The target is a thioredoxin domain-containing protein from Aeropyrum.

Target sequence: METKVPGPGSQHGIYVYNPEDGGWRLHRVDGGALDPKELGDGVVVVYFDNALCPACRLQDRYWLEVVSKYSGDSRVKFVVVLCDWFSQNCSSKAAAESFNHYRIGASPTIAVFAVKNGEVVYKEYLEGVRPSNIIQLYIDRALKAYTS

Starting binder sequence: DEEEEIEYLNEMFRKLGKFLDKEREKFKKENPGKSMEDVLLAFADKTPEQRRELLAKAGLSPEIAELFNEFIEANVEEMARRNGLRGFLRRRRR

Predicted starting complex, target first:
């Protein structure tokens, strides 16, 4: 069914959902912040996940529901950026730089990007725990921006 | 409705997060080089009642205290396994 969201016990880093095997693959640990464009054109949904944040453990459920709903849509890519506690407590340079670059100050935070012709054409942030229907609303808006 | 309940929980989680950040700063002052993980492990070493008392002293509601206790119980075993604290966990499980 749904695979486990990277969290407590997982290596810190940037993970990308692979719909072919239904798992989260460690994309990178080093290097600079996540660039939504590095995953190609489409909608990129980024979950800034703090392992030691109780609210993130609730967010995981809603997150997996959304990932499941869009897993068959190749235009939508799901990313988890995992640290223990923002850049303050993070063993991955890539993940820590991502928290800093996007000025993530709330936990959880989900960022929704649309990338069209190598350019970010849509960007919105959802702070705090968000139910699946709200995350979906923003994904659908990003898809509209992508296909316009 | 569910959305109102989630907004209430978000406020509670925000308060808990601020509390943990303050505890981390205090903990760092007394124990330079320690992280948020160390703070949580120190809380995990306490009983659920001890955690309730500390959170109540900080002005946090009993509901927040129970959410924190649930988080510790659900995640502490994985944290301790990673850090080799198996004996430590046995002492606190009930």
């Amino acid at each position: 069914m749904e695979t486990k969201v990277p969290g407590p016990g997982s290596q810190h880093g940037i993970y990308v959902y692979n719909p072919e095997d239904g798992g989260w693959r460690l994309h990178r640990v080093d290097g600079g912040a996540l660039d939504p464009k590095e995953l190609g054109d489409g909608v990129v949904v980024v979950y800034f996940d703090n392992a030691l944040c109780p609210a993130c453990r609730l967010q995981d459920r809603y997150w997996l529901e959304v990932v499941s709903k869009y897993s068959g849509d190749s235009r939508v890519k799901f990313v988890v950026v995992l640290c223990d506690w923002f850049s303050q407590n993070c063993s991955s340079k890539a993940a820590a730089e991502s928290f800093n670059h996007y000025r993530i100050g709330a936990s959880p935070t989900i960022a929704v990007f649309a990338v069209k012709n190598g350019e970010v054409v849509y960007k919105e942030y959802l702070e705090g725990v968000r139910p699946s229907n709200i995350i979906q609303l923003y994904i659908d808006r990003a898809l509209k921006a992508y296909t316009s | 409705d569910e959305e109102e309940e989630i907004e209430y929980l978000n406020e509670m989680f925000r308060k808990l997060g601020k509390f943990l950040d303050k505890e981390r700063e205090k903990f760092k002052k007394e124990n330079p080089g320690k992280s948020m993980e160390d703070v949580l492990l120190a809380f995990a070493d306490k009983t659920p009642e001890q955690r309730r008392e500390l959170l109540a002293k900080a002005g946090l509601s009993p509901e927040i205290a129970e959410l924190f206790n649930e988080f510790i119980e659900a995640n502490v075993e994985e944290m301790a396994r990673r850090n080799g604290l198996r004996g430590f966990l046995r002492r606190r499980r009930r």

Every structure described here is a computed model of binder and target together, and every binding outcome is a prediction rather than a measurement.

## Design 1: Asn10 and Arg24

The Asn10→Met/Arg24→Ser variant, modelled with the target, is seemingly a far weaker binder than the parent sequence (the best so far, here the starting binder). On the binder's first helix, Asn10 lies against target Gly128 and Val129 and hydrogen-bonds to the Val129 backbone, while Arg24 hydrogen-bonds to target Gln88. The variant cannot be placed reliably on the target. Methionine lacks asparagine's amide and serine lacks arginine's reach, so either change could be responsible.

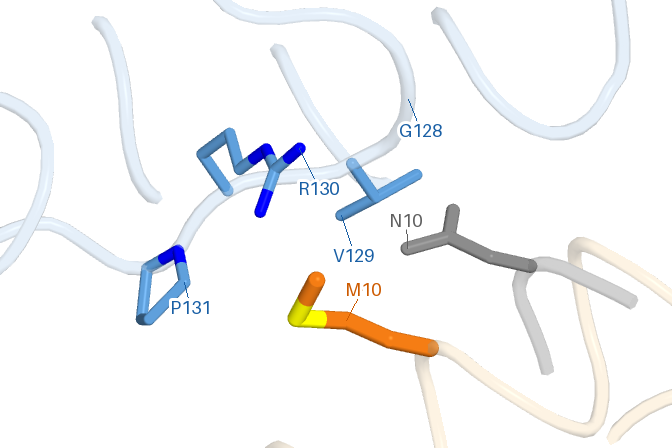
Asn10→Met near target Gly128, Val129 and Pro131, with the old side chain in gray, the new one in orange and target residues in blue. Throughout, dashed lines are the polar contacts of just the one model drawn; the text follows the consensus of the predictions, so the two can differ.

## Design 2: Asn10 and Glu37

In the presence of Asn10→Phe/Glu37→Tyr, predicted binding appears greatly diminished. Glu37, on the binder's second helix, sits near the like-charged target Asp84, so a neutral replacement might seem helpful. However, phenylalanine cannot supply Asn10's hydrogen bond, and no dependable binding mode emerges. Losing Asn10 is the common suspect in both designs, although neither isolates it.

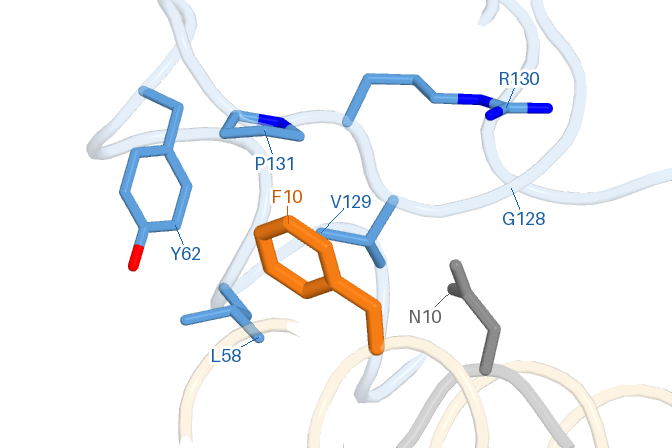
Asn10→Phe among target Leu58, Tyr62, Gly128 and Val129.

## Design 3: Leu16

Bottom line on Leu16→Asp: much poorer predicted binding. Leu16, on the first helix, rests against target Pro54, and with aspartate there the binder's placement becomes uncertain. Burying a charge means stripping away its water, and a nonpolar proline ring probably offers nothing in return.

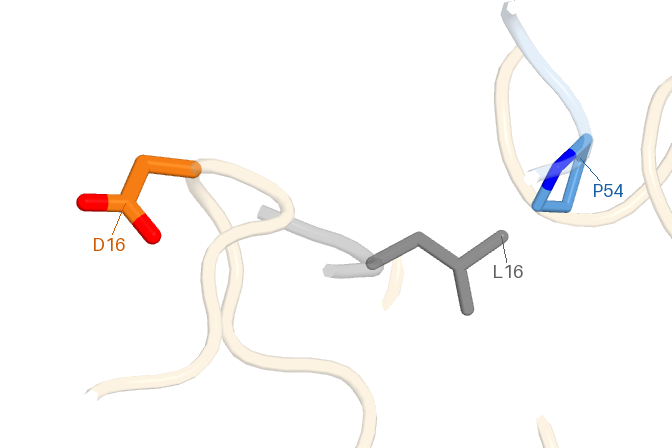
Leu16→Asp beside target Pro54, with the variant laid onto the parent's pose.

## Design 4: Glu2, Leu16 and Asp21

Here Glu2→Arg/Leu16→Phe/Asp21→Leu is examined, and predicted binding is diminished by it. Along the parent's first helix, Glu2 grazes target Tyr62, Leu16 meets target Pro54, and Asp21 both touches and hydrogen-bonds to target Trp85. The variant's model is too uncertain to read contacts from. Crowding at Pro54 or the missing hydrogen bond could matter, but the three changes cannot be separated.

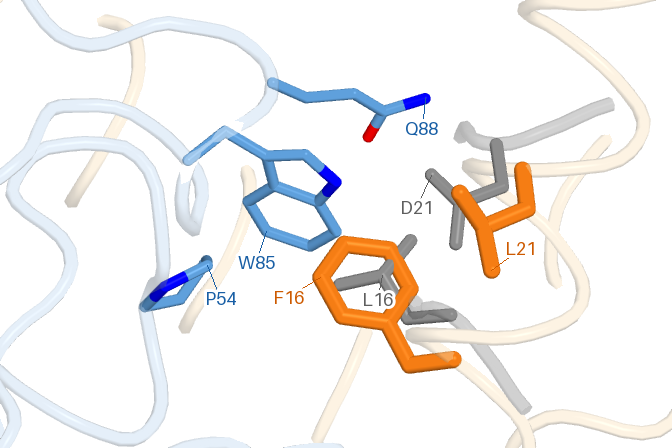
Asp21→Leu and Leu16→Phe with target Pro54, Trp85 and Gln88.

## Design 5: Ile6, Phe13 and Arg82

The modelled Ile6→Leu/Phe13→Arg/Arg82→His variant is seemingly a much weaker binder. In the parent's first helix, Ile6 nestles against target Tyr62, Val129 and Pro131, and Phe13 covers target Pro54 and Ala55. Arg82, on the fourth helix, touches target Gly9 and forms a salt bridge with target Asp84. No convincing complex is found for the variant. Putting a charge on Phe13's nonpolar patch is a plausible cause, though the other changes may contribute.

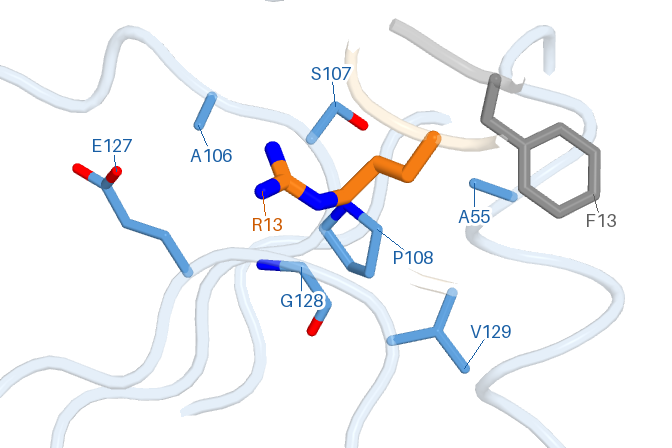
Phe13→Arg near target Ala55, Ser107, Pro108 and Val129.

## Design 6: Glu78 and Arg82

With Glu78→His/Arg82→Gln in the fourth helix, computed binding appears diminished. Glu78 only brushes target Gly9, whereas His78 lies against target Pro8 and Gly9 and hydrogen-bonds to the Gly9 backbone. Gln82, however, keeps none of arginine's contacts, and binder Met36 leaves target Leu52. These losses, including the salt bridge, seem to outweigh the gains.

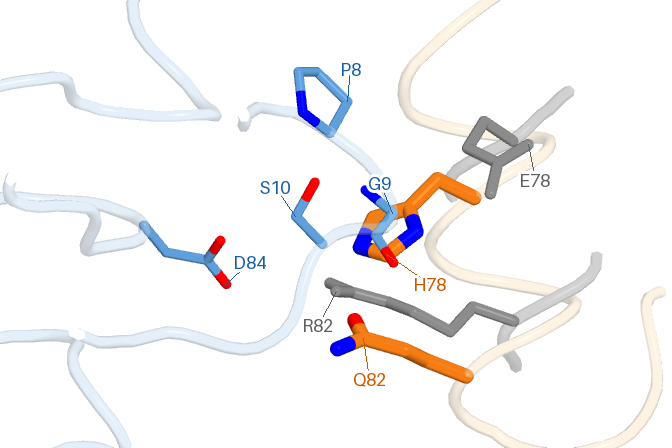
Arg82→Gln and Glu78→His with target Pro8, Gly9, Ser10 and Asp84.

## Design 7: Glu2, Asn75 and Arg82

The upshot of Glu2→Ala/Asn75→Gly/Arg82→Ile is poorer predicted binding. Ala2 drops the faint contact with target Tyr62, and Gly75, on the fourth helix, gives up target Pro8, which binder Glu78 now touches. Ile82 still reaches target Gly9 but cannot pair with Asp84. The lost salt bridge may again matter, as may glycine's tendency to loosen helices.

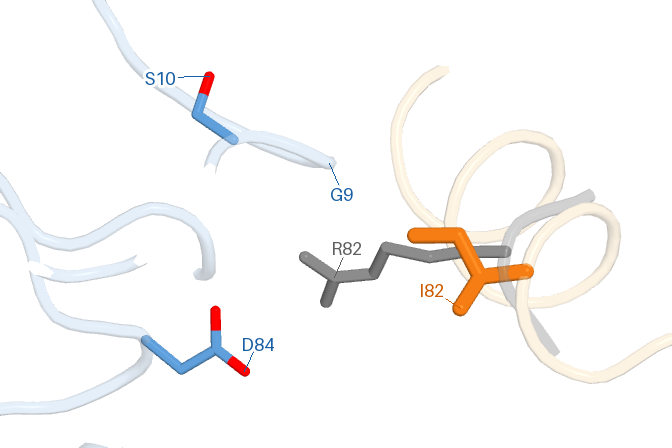
Arg82→Ile beside target Gly9, Ser10 and Asp84.

## Design 8: Phe13, Lys15 and Val76

This design examines Phe13→Tyr/Lys15→Ala/Val76→Ala, which lowers predicted binding. Tyr13 covers target Pro54 and Ala55 as phenylalanine does, and binder positions 15 and 76 have no lasting target contact before or after. The contacts do not explain this result.

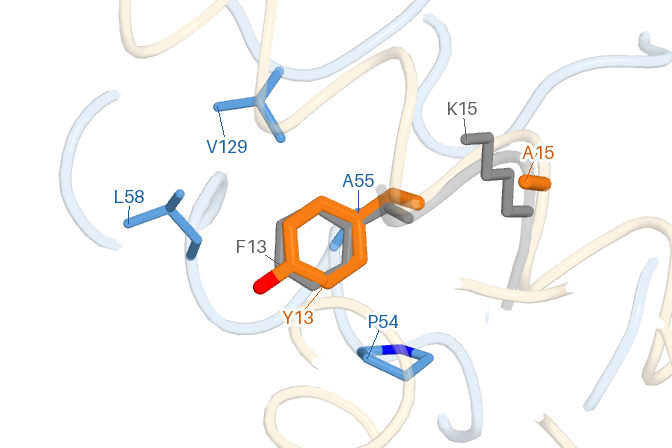
Phe13→Tyr and Lys15→Ala with target Pro54, Ala55, Leu58 and Val129.

## Design 9: Leu9 and Phe71

Modelled in complex with the target, the Leu9→Phe/Phe71→Tyr variant seems a far weaker binder. Leu9, on the first helix, only skims target Leu58, while Phe71, on the fourth, fits against target Leu52, Pro54 and Arg57. The variant finds no well-defined placement. Tyrosine's hydroxyl may be hard to accommodate there, or the larger residue at position 9 may disturb the fit.

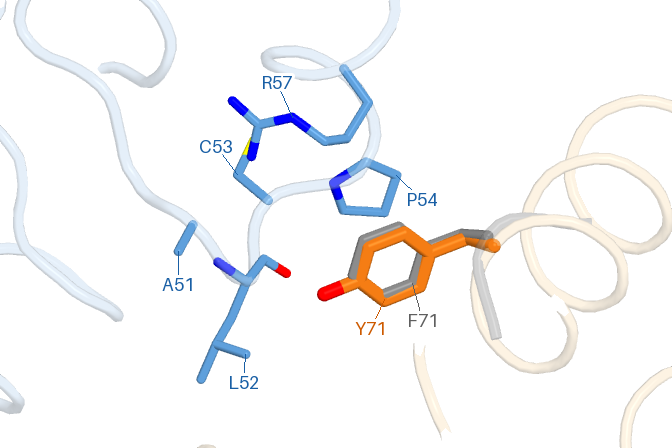
Phe71→Tyr beside target Leu52, Cys53, Pro54 and Arg57.

## Design 10: Phe71 and Arg82

In the presence of Phe71→Trp/Arg82→Gln, predicted binding appears sharply diminished. The modelled complex is again unreliable. Design 6 also has Gln82 and suffers less, which suggests that tryptophan is too bulky for Phe71's site, though the accompanying His78 clouds that comparison. The starting binder remains the parent sequence.

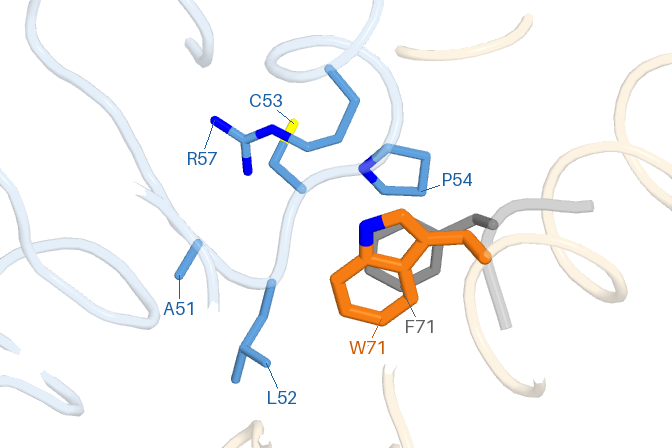
Phe71→Trp beside target Leu52, Cys53, Pro54 and Arg57.

## Design 11: Asp21 and Met79

Bottom line on Asp21→Ala/Met79→Phe: improved predicted binding. The contacts do not account for it. Ala21 loses aspartate's hold on target Trp85, Phe79 on the fourth helix touches target Leu52 less than methionine does, and binder Leu16 slips off target Pro54. Alanine's preference for helices might help the binder keep its shape, but that is conjecture. Both changes enter the parent sequence.

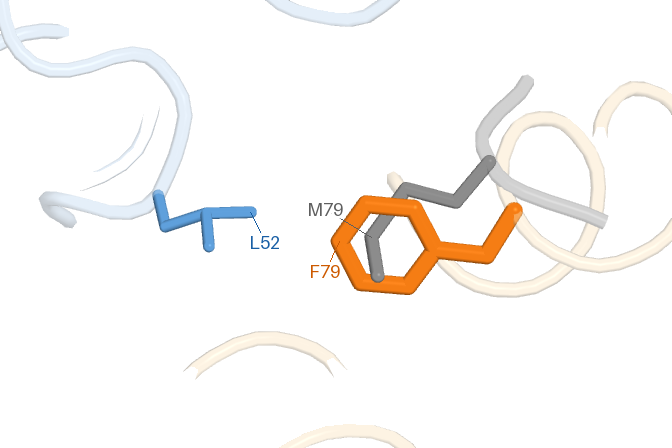
Met79→Phe beside target Leu52.

## Design 12: Gly17, Ala74 and Asn75

Here Gly17→Gln/Ala74→Glu/Asn75→Ser is examined, and predicted binding is enhanced by it. Gly17, on the first helix, has no lasting target contact, whereas Gln17 lies against target Pro54 and hydrogen-bonds to the backbones of target Ala55 and Ser107. On the fourth helix, Glu74 grazes target Arg57 and Ser75 keeps the contact with target Pro8.

The binder also shifts. Its Phe13 gains target Leu58, and its Leu16 and Leu20 settle on Pro54. On its second helix, Met36 and Leu40 lose target Trp85 and Leu52 respectively, and Glu37 escapes the like charge of target Asp84. Glutamine's long, amide-tipped side chain offers an attractive explanation, but no design isolates it. All three changes are carried forward.

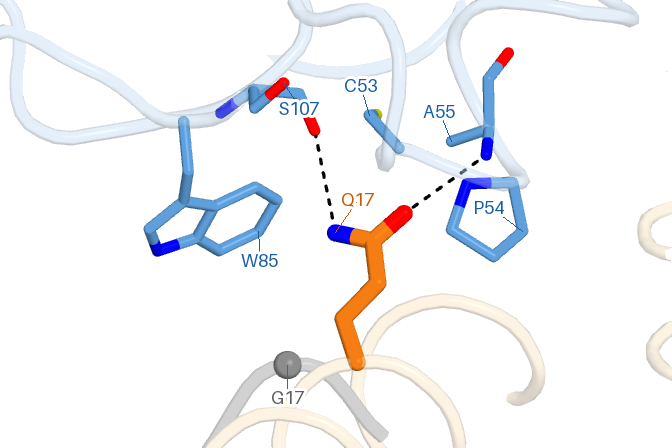
Gly17→Gln among target Pro54, Ala55, Trp85 and Ser107.

## Design 13: Arg24

The Arg24→Ile variant, modelled with the target, is seemingly a stronger binder. In the current parent sequence, Arg24 leans on target Trp85. Ile24 keeps that contact and adds target Leu52, while binder Ala21 now meets Trp85 too. A compact hydrophobic side chain probably suits this leucine and tryptophan surface better than a flexible, charged one. Ile24 joins the parent sequence.

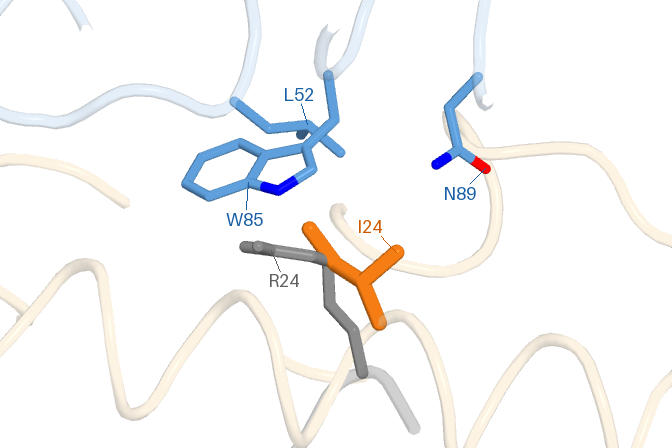
Arg24→Ile with target Leu52, Trp85 and Asn89.

## Design 14: Glu11

With Glu11→Lys present, predicted binding appears essentially unaffected. Neither side chain at this first-helix position engages the target steadily, which probably explains why reversing the charge matters so little. The parent sequence keeps Glu11.

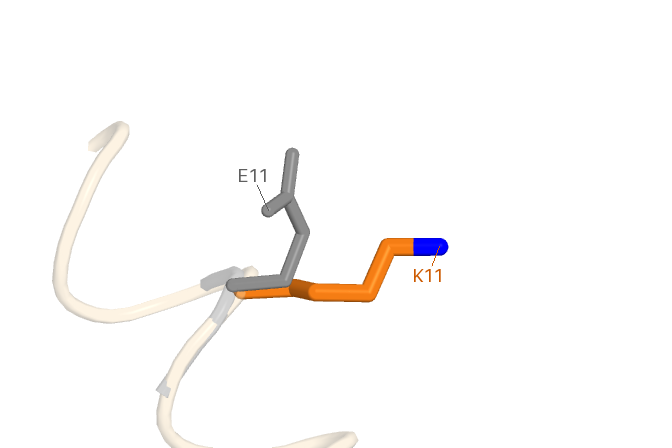
Glu11→Lys, with no target residue close enough to be drawn.

## Design 15: Ala42 and Arg86

Bottom line on Ala42→Glu/Arg86→Thr: predicted binding about the same. Position 42 lies on the binder's second helix and position 86 in a loop, and neither holds a target contact before or after. These changes are not kept.

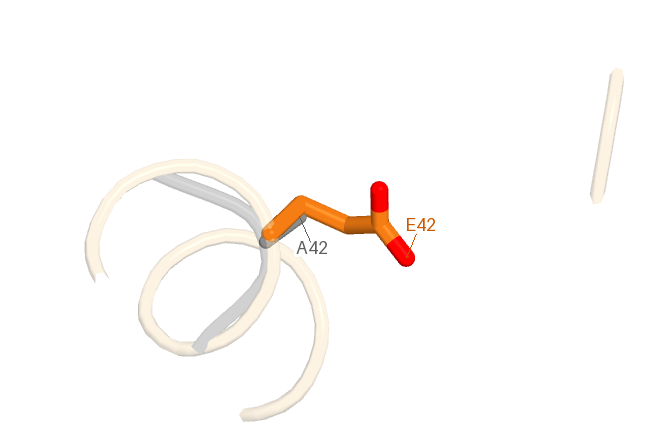
Ala42→Glu, with no target residue near enough to show.

## What the target wants

The best sequence overall is design 13, which is predicted to bind far better than the starting binder and carries Gly17→Gln/Asp21→Ala/Arg24→Ile/Ala74→Glu/Asn75→Ser/Met79→Phe.

Final binder sequence: DEEEEIEYLNEMFRKLQKFLAKEIEKFKKENPGKSMEDVLLAFADKTPEQRRELLAKAGLSPEIAELFNEFIEESVEEFARRNGLRGFLRRRRR

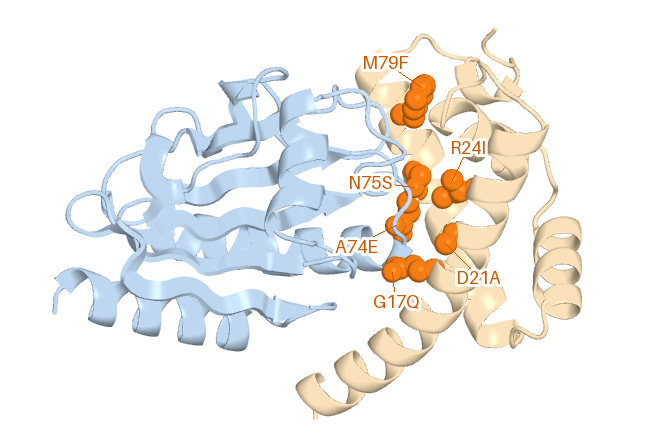
The whole final complex, with the target in pale blue, the binder in pale orange and side chains that differ from the start as orange spheres.

The final interface is modelled with confidence, and the predictions favor nonpolar coverage of target Leu52, Pro54 and Trp85. Binder Phe13, Leu16, Leu20 and Phe71 surround Pro54, Ala21 and Ile24 meet Trp85, and Ile24, Met36 and Phe71 share Leu52. Farther along, binder Ile6 covers target Tyr62, Val129 and Pro131. Amid this packing, the models favor amides at binder positions 10 and 17, where they hydrogen-bond to the target's backbone.

The binder's fourth helix holds the target's N-terminal loop, with Ser75 and Phe79 against target Pro8 and Glu78 paired with target Lys4. Arginine appears preferred at binder position 82, where it now forms a salt bridge with target Glu2 instead of Asp84 and hydrogen-bonds along the loop.

The clearest thing to avoid is aspartate at binder position 16. The predictions also disfavor designs that replace Asn10, Phe13 or Arg82, or enlarge Phe71, although each of those changes comes with others. Binder positions 11, 42 and 86, away from the target, appear to tolerate changes of charge without benefiting from them.